# Fitting a nanobody to a RelE family toxin

How does a nanobody grip a surface that mixes hydrophobic side chains with acidic ones? Covering the first sheds water favorably, while burying the second costs energy unless they find polar partners. That is the problem at this site on a type II toxin-antitoxin system RelE family toxin from Roseobacteraceae. All structures and binding effects here are computed predictions, and none is an experimental measurement.

Target sequence: MKFEILFRSAAMKQFQALSKTDQRLVAAKIDKLGEDASPAGSKKLKGHDSLWRIRSGSLRVVYLQPDSEGRIFILKIGNRGRIYRNL

Starting nanobody: QVQLVESGGGLVQAGGSLRLSCGASGTTALIQTAGWYRQASGKQRELVASISYFGSTRYADSVKGRFTISRDNAKNTVYLQMNSLKPEDTAVYYCKAFLLIGDVNYEYWGQGTQVTVSS

Predicted structure:
Amino acid sequence: MKFEILFRSAAMKQFQALSKTDQRLVAAKIDKLGEDASPAGSKKLKGHDSLWRIRSGSLRVVYLQPDSEGRIFILKIGNRGRIYRNL
Amino acid sequence: QVQLVESGGGLVQAGGSLRLSCGASGTTALIQTAGWYRQASGKQRELVASISYFGSTRYADSVKGRFTISRDNAKNTVYLQMNSLKPEDTAVYYCKAFLLIGDVNYEYWGQGTQVTVSS
């Protein structure tokens, strides 16, 4: 595990509100960021420094690329229509 | 006063087992990524094992197959099961964890718990 994964408040709340099935699938995707911060299917968000997203089915996970101490912050988890608001 | 509180250290014969626990006190914030570190007398502190919020684990080579890090998020607790203990495992063991307080992830360290393995 190259990177430590940390949740911001919104993402933690959004994760906890997911079904157990979605939690398991999203968790597997997020854990892979600990080895590769730009996995296949990841995308940098236009107009934002260091913001990227990965997908898990209809869900998106918005995160920051690693900081200088090797930490990846998970900012938001949700459906594509709502997740990009207030970025 | 937010603290990480370790327990479970002690004196044990070589080949024995101990289970360390680490919980947060003074907060209801969930432990995120966490780890166990150890420091033997006269040596630098080293990573023993780490665990993500989801349960993904990493181990130092010297403890692979003998130690197991785990967590119980319902109890907000992180564990280190130490089996087949050797005299070279003698050290002070520290819990490190990130706690999300407000919208900031703070790094905390426990006070340490002594593990002594006699031959």

Numbering runs sequentially along each chain and follows no antibody scheme. At the start, the binder's CDR2 faces a helical patch around target Phe15, Ala27, Ile30 and Asp31, while CDR1 and CDR3 meet the strand running from target Glu4 to Phe7. Each trial edits the parent, meaning the best design so far, and is judged against it.

## Trial 1: p.Gln32Leu, p.Ser56Pro and p.Leu100Val

With p.Gln32Leu, p.Ser56Pro and p.Leu100Val, one in each CDR, the modelled interface deteriorates sharply, and the parent stays. In the parent, Gln32 hydrogen-bonds to the backbone of target Phe7, Ser56 bonds to target Asp31, and Leu100 touches target Ser9. The variant cannot be placed reliably. Leucine and proline side chains cannot make those bonds, which may explain the loss.

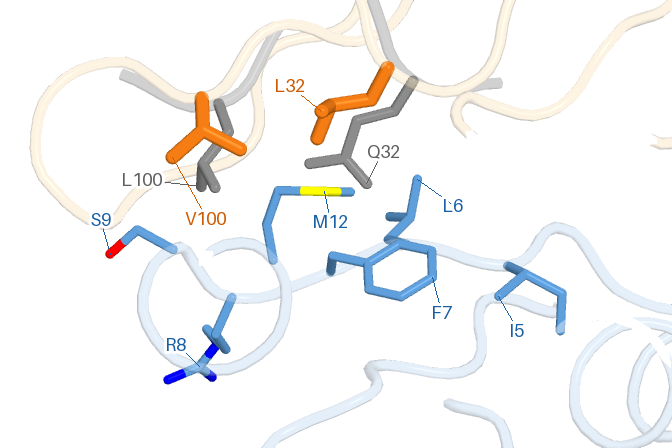
Binder edits p.Gln32Leu and p.Leu100Val near target Phe7 and Ser9, with old side chains gray, new ones orange and target residues blue. The close-ups each come from a single predicted structure, whose polar contacts are dashed; a bond that most other predictions lack is treated as absent in the text.

## Trial 2: p.Arg58Tyr

The modelled interface improves with p.Arg58Tyr in CDR2, and this design becomes the parent. Arginine rests against target Met1, whereas tyrosine only grazes it, so the contacts do not explain the gain.

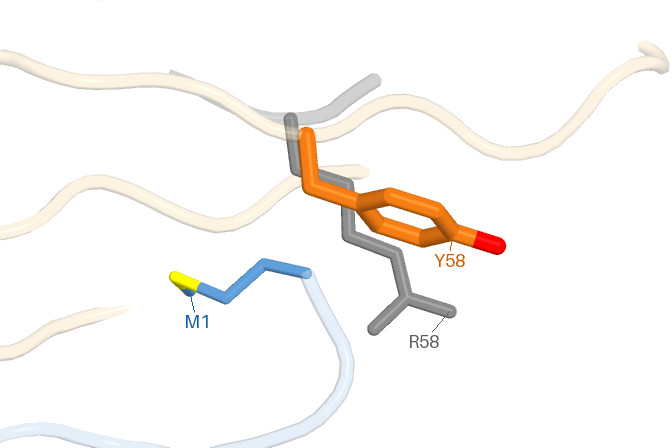
Binder edit p.Arg58Tyr beside target Met1.

## Trial 3: p.Ser56Lys and p.Phe98Trp

Combining p.Ser56Lys and p.Phe98Trp improves the modelled interface, and both are carried forward. In CDR3, Trp98 keeps the phenylalanine's contacts with target Glu4, Leu6 and Arg71 and adds a hydrogen bond to Glu4. Lys56 gives up serine's bond to target Asp31 but still lies against it, bringing positive charge to an acidic spot. Either edit could be responsible.

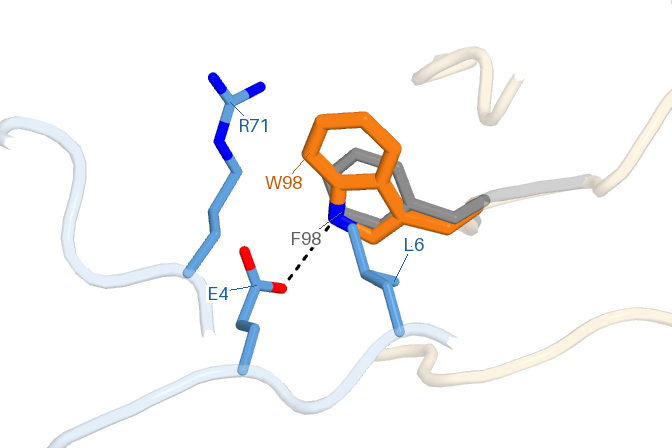
Binder edit p.Phe98Trp with target Glu4, Leu6 and Arg71.

## Trial 4: p.Tyr53Pro, p.Phe54Tyr and p.Asp103Met

Under p.Tyr53Pro, p.Phe54Tyr and p.Asp103Met, the modelled interface deteriorates, so none is kept. The nanobody shifts. Residue 53 moves from target Met12 to Phe7, and Tyr54 loses target Phe15 while reaching Ile5 and bonding to Asp31. Met103 trades a bond to target Ser9 for contacts with Arg71 and Phe73. Binder Ser52 also loses its bond to Asp31, and the rearrangement is too broad to blame on one edit.

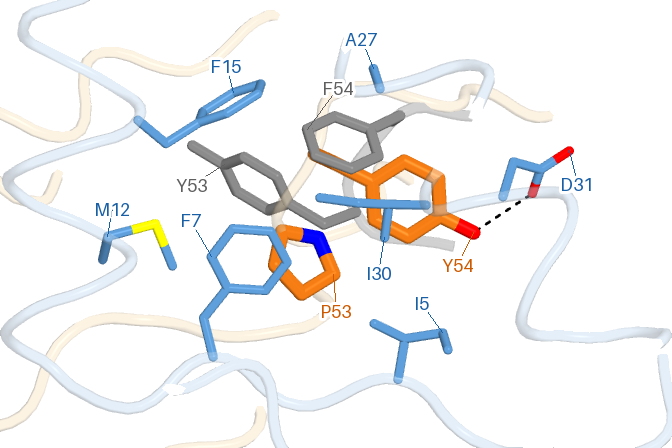
Binder edits p.Phe54Tyr and p.Tyr53Pro among target Phe7, Met12, Phe15 and Asp31.

## Trial 5: p.Leu30Ile, p.Ser52Thr and p.Tyr53Phe

The conservative set p.Leu30Ile, p.Ser52Thr and p.Tyr53Phe makes the modelled interface deteriorate and is dropped. Thr52 preserves the bond to target Asp31, Phe53 stays on target Met12, and the binder's Ile30 newly reaches Met12. Binder Leu100 leaves target Ser9, but other contacts form, and no clear cause emerges.

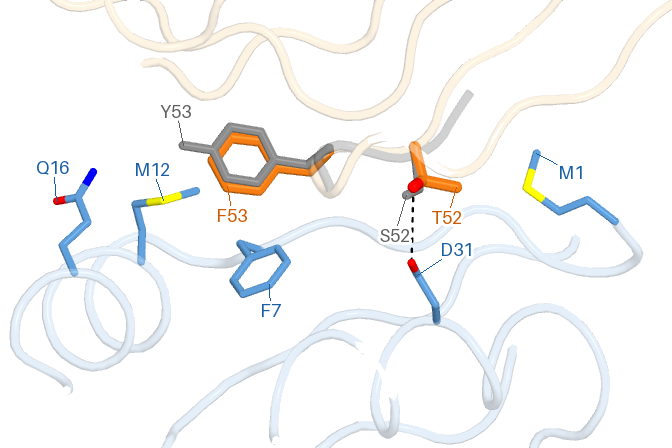
Binder edits p.Tyr53Phe and p.Ser52Thr near target Met12 and Asp31.

## Trial 6: p.Phe54Ala and p.Tyr58Ile

After p.Phe54Ala and p.Tyr58Ile, the modelled interface deteriorates greatly, and the parent stands. Phe54 nestles among target Phe7, Phe15, Ala27, Ile30 and Asp31, whereas alanine reaches only Ala27. Ile58 still touches target Met1. The vacated hydrophobic pocket is the likelier cause, although the edits are not separated here.

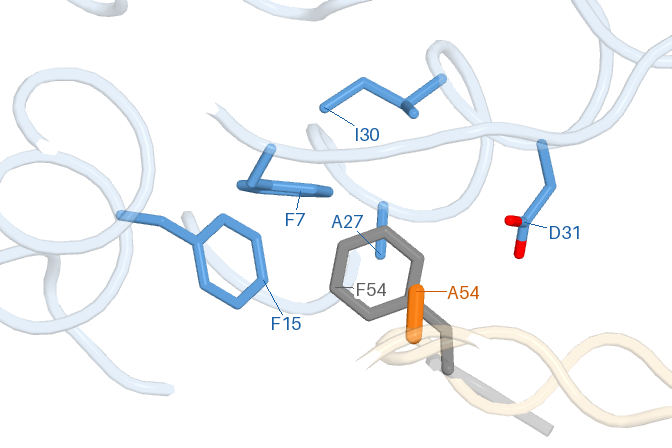
Binder edit p.Phe54Ala with target Phe7, Phe15, Ala27, Ile30 and Asp31.

## Trial 7: p.Lys56Tyr

On its own, p.Lys56Tyr causes the modelled interface to deteriorate, so lysine remains. Tyrosine keeps the contact with target Asp31 and even adds a hydrogen bond to target Glu35. A bulky neutral ring may suit this acidic edge less well than a flexible cation does.

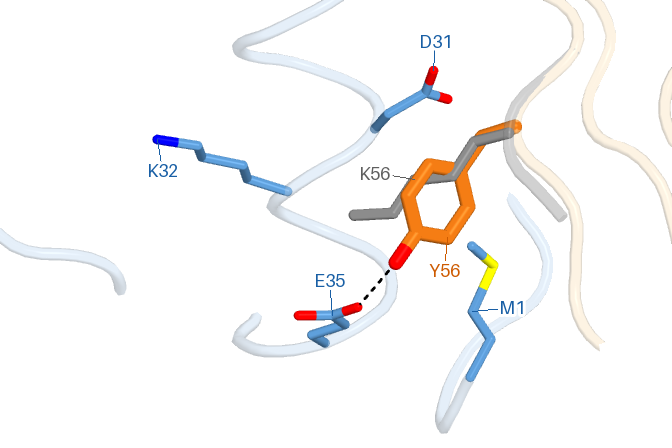
Binder edit p.Lys56Tyr near target Asp31 and Glu35.

## Trial 8: p.Gln32Glu, p.Ser52Thr and p.Tyr58Lys

The modelled interface deteriorates steeply with p.Gln32Glu, p.Ser52Thr and p.Tyr58Lys, and all are discarded. Glu32 retains the bond to the target Phe7 backbone while its packing moves to Leu6. Thr52 keeps its bond to target Asp31 and gains contact with Met1, which Lys58 now only brushes. These modest changes hardly account for so large a loss.

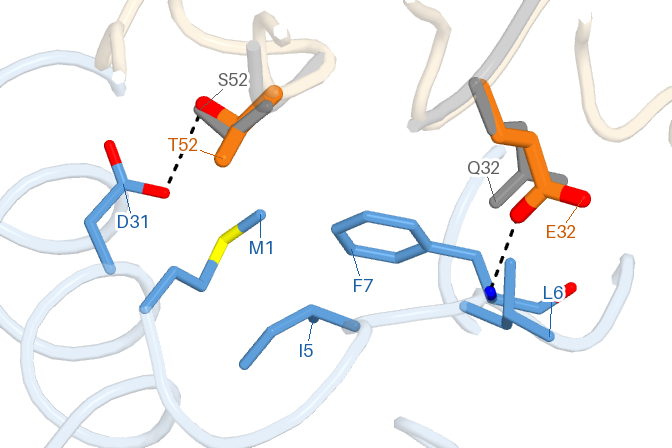
Binder edits p.Gln32Glu and p.Ser52Thr near target Leu6, Phe7 and Asp31.

## Trial 9: p.Ile31Met, p.Gln32Glu and p.Thr33Pro

Editing CDR1 with p.Ile31Met, p.Gln32Glu and p.Thr33Pro leaves the modelled interface essentially unchanged, and the parent is retained. Residue 31 has no consistent target contact in either form. Glu32 holds the backbone bond to target Phe7 and touches Met12, while Pro33 exchanges target Glu4 for the hydrophobic Ile5 and Leu6.

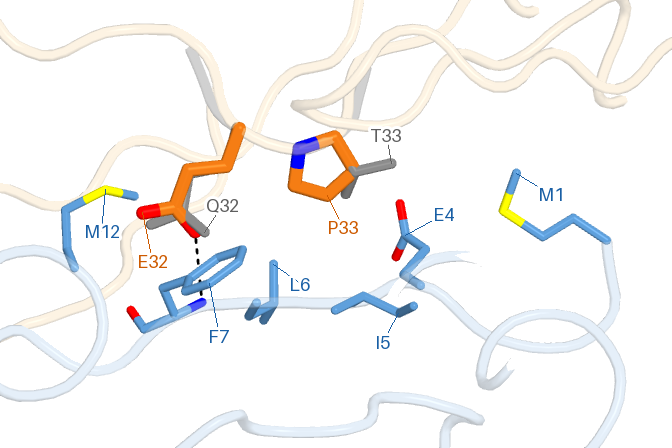
Binder edits p.Gln32Glu and p.Thr33Pro along target Glu4 to Phe7.

## Trial 10: p.Phe54Thr

With p.Phe54Thr alone, the modelled interface deteriorates, and phenylalanine stays. Threonine touches target Phe7 and Ala27 and bonds to Asp31, but loses Phe15 and Ile30. Binder Ser52 also loses its own bond to Asp31. Although binder Tyr53 now reaches Phe7 and Phe15, this apparently cannot replace a ring in the pocket.

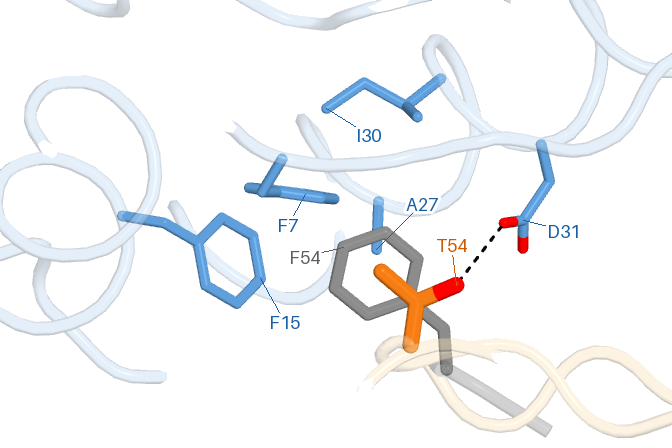
Binder edit p.Phe54Thr with target Phe7, Phe15, Ala27, Ile30 and Asp31.

## Trial 11: p.Ser50Tyr, p.Tyr53Phe and p.Lys56Asn

Together, p.Ser50Tyr, p.Tyr53Phe and p.Lys56Asn make the modelled interface deteriorate and are not kept. Ser50 scarcely meets target Met1, whereas Tyr50 lies against Met1 and Glu4. Phe53 adds target Phe15 to its Met12 contact, and Asn56 stays beside target Asp31 without a charge. Binder Thr33 loses Glu4, perhaps crowded out by the ring at position 50.

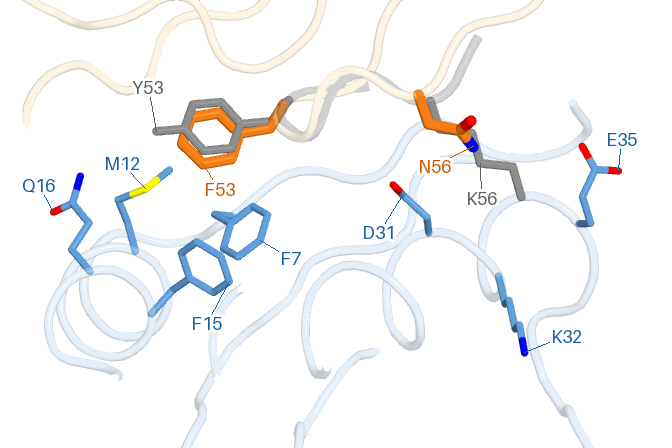
Binder edits p.Tyr53Phe and p.Lys56Asn near target Met12, Phe15 and Asp31.

## Trial 12: p.Gln32Glu, p.Lys56Gly and p.Trp98Tyr

The modelled interface holds about level with p.Gln32Glu, p.Lys56Gly and p.Trp98Tyr, so the parent continues. Glu32 again bonds to the target Phe7 backbone, and Gly56 all but leaves target Asp31. Tyr98 covers target Glu4, Leu6 and Arg71 without tryptophan's hydrogen bond. In this combination, neither that bond nor the lysine appears essential.

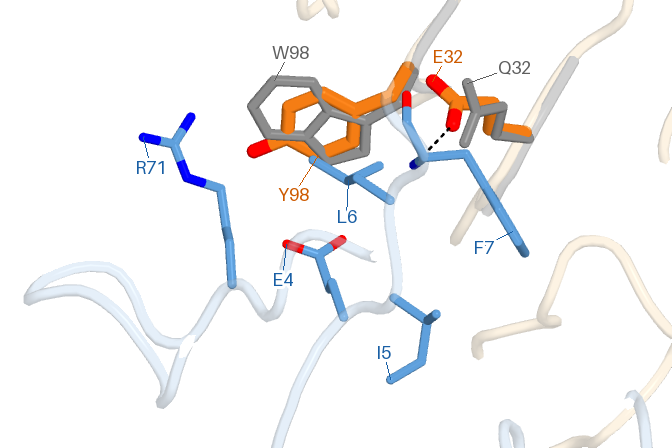
Binder edits p.Trp98Tyr and p.Gln32Glu with target Glu4, Leu6, Phe7 and Arg71.

## Trial 13: p.Ser50Lys and p.Tyr53Trp

Introducing p.Ser50Lys and p.Tyr53Trp makes the modelled interface deteriorate, and both are set aside. Lys50 makes fuller contact with target Met1, and Trp53 spreads from target Met12 onto Phe7 and Phe15. More contact evidently need not help. As in trial 11, enlarging residue 50 may carry a cost, but it is never tested alone.

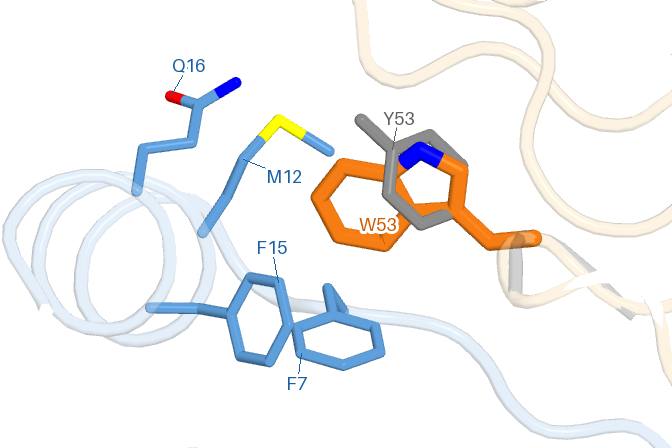
Binder edit p.Tyr53Trp against target Phe7, Met12 and Phe15.

## Trial 14: p.Gln32Glu, p.Thr33Pro and p.Tyr53Leu

With p.Gln32Glu, p.Thr33Pro and p.Tyr53Leu, the modelled interface improves, giving a new parent. Glu32 and Pro33 repeat their contacts from trial 9, and Leu53 settles against target Phe7 where tyrosine lay on Met12. A compact hydrophobe may fit well beside these CDR1 edits, though trial 9 also carried p.Ile31Met, which clouds the comparison.

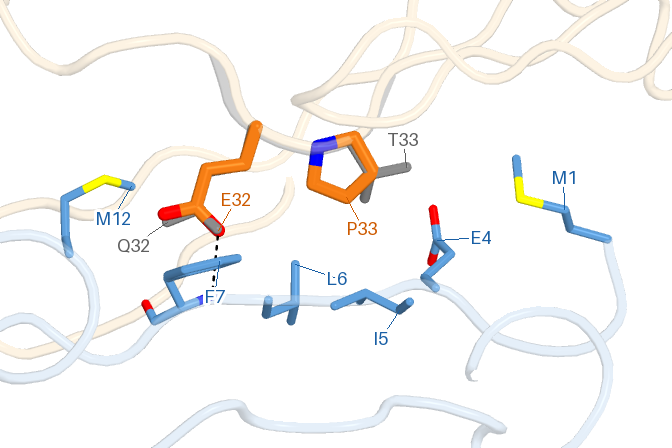
Binder edits p.Gln32Glu and p.Thr33Pro with target Ile5, Leu6, Phe7 and Met12.

## Trial 15: p.Ser52Thr, p.Thr57Ala and p.Asn105His

The modelled interface improves on adding p.Ser52Thr, p.Thr57Ala and p.Asn105His, which all enter the parent. In CDR3, His105 preserves asparagine's bond to the target Phe7 backbone and its contacts with Leu6 and Phe73, and now lies against Phe7 as well. Thr52 adds packing to its bond with target Asp31, while residue 57 has no lasting target contact. Elsewhere, binder Tyr58 gains a bond to target Glu35, and binder Asp103 loses one to Ser9. Snugger packing around retained bonds plausibly explains the gain.

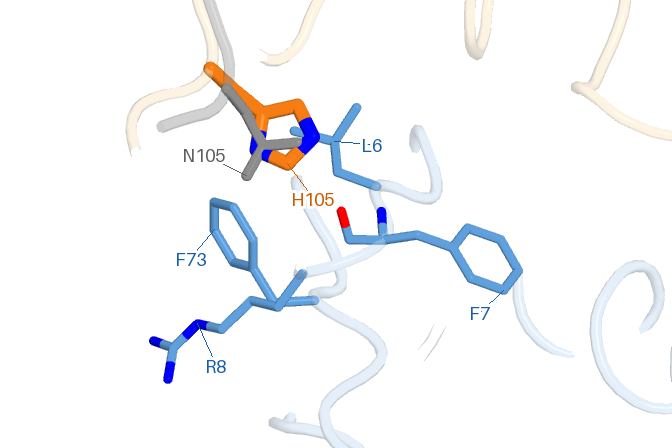
Binder edit p.Asn105His with target Leu6, Phe7 and Phe73.

## Trial 16: p.Pro33Glu, p.Phe54Val and p.Tyr58Asn

Under p.Pro33Glu, p.Phe54Val and p.Tyr58Asn, the modelled interface deteriorates severely, and the parent is unchanged. No dependable binding orientation emerges. The edits put an acid where proline meets target Glu4, Ile5 and Leu6, shrink the pocket residue, and remove the tyrosine that bonds to target Glu35. Any of these could contribute.

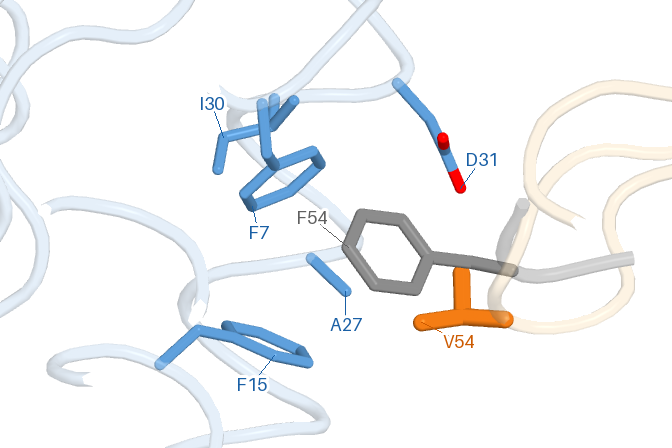
Binder edit p.Phe54Val near target Phe7, Phe15, Ala27 and Ile30.

## Trial 17: p.Phe54Met

The single edit p.Phe54Met makes the modelled interface deteriorate markedly and is rejected. Methionine still reaches target Phe7, Phe15, Ala27 and Asp31 but misses Ile30, and binder Trp98 loses its hold on target Glu4. Hydrophobicity alone seems insufficient, suggesting that the rigid ring helps seat the whole nanobody.

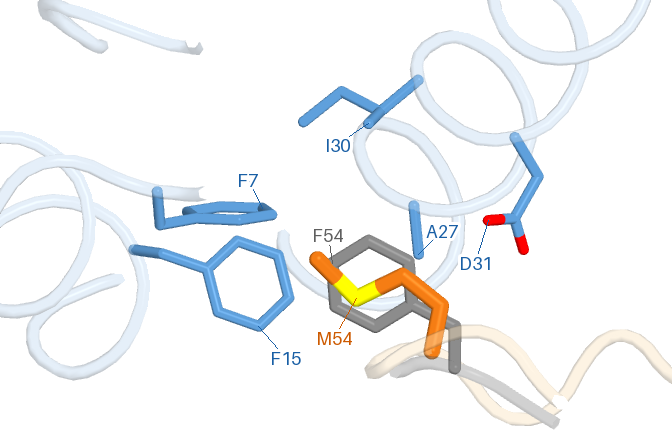
Binder edit p.Phe54Met with target Phe7, Phe15, Ala27, Ile30 and Asp31.

## Trial 18: p.Glu32Gln, p.Leu53Tyr and p.Lys56Ser

Restoring starting residues through p.Glu32Gln, p.Leu53Tyr and p.Lys56Ser leaves the modelled interface much the same, and the parent is kept. Gln32 maintains the bond to the target Phe7 backbone, and Tyr53 returns to target Met12. Ser56 bonds to target Asp31 in place of the salt bridge that the parent's lysine makes with Glu35. These positions seem to allow alternative solutions.

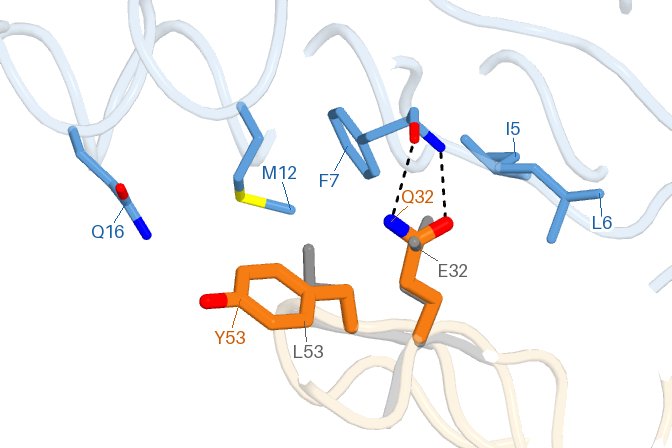
Binder edits p.Glu32Gln and p.Leu53Tyr near target Leu6, Phe7 and Met12.

## What this target wants

The best design comes from trial 15, with a confidently modelled interface that is greatly improved over the start. It carries p.Gln32Glu, p.Thr33Pro, p.Ser52Thr, p.Tyr53Leu, p.Ser56Lys, p.Thr57Ala, p.Arg58Tyr, p.Phe98Trp and p.Asn105His.

Final nanobody: QVQLVESGGGLVQAGGSLRLSCGASGTTALIEPAGWYRQASGKQRELVASITLFGKAYYADSVKGRFTISRDNAKNTVYLQMNSLKPEDTAVYYCKAWLLIGDVHYEYWGQGTQVTVSS

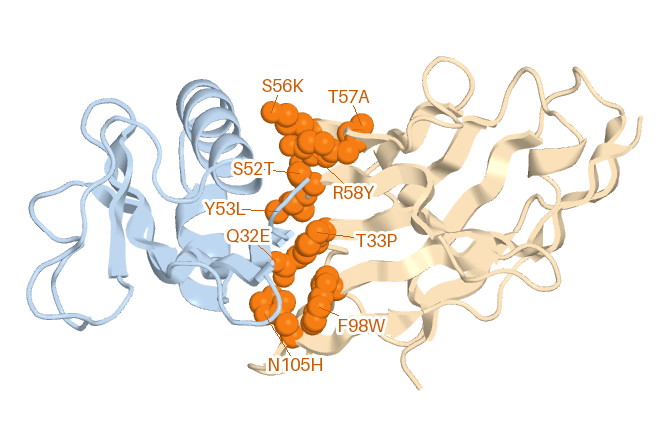
The final complex, with the target pale blue, the binder pale orange and side chains that differ from the start as orange spheres.

Above all, the predictions favor phenylalanine at binder position 54, among target Phe7, Phe15, Ala27 and Ile30. Along the target's strand, they favor hydrogen bonds to the Phe7 backbone from Glu or Gln at binder position 32 and His or Asn at 105. An aromatic residue at 98 covers target Glu4, Leu6 and Arg71, and binder Lys96, never varied, forms a salt bridge with Glu4.

At the target's acidic Asp31 and Glu35, the preferred designs have a small hydroxyl side chain at binder position 52, tyrosine at 58, and lysine or serine at 56. Pro33 and Leu53 supply compact hydrophobic contacts, though their separate contributions are unresolved.

The predictions argue against replacing Phe54, even with methionine, and against tyrosine at 56. Less certainly, since other edits came along, they disfavor large residues at 50 and the loss of Tyr58.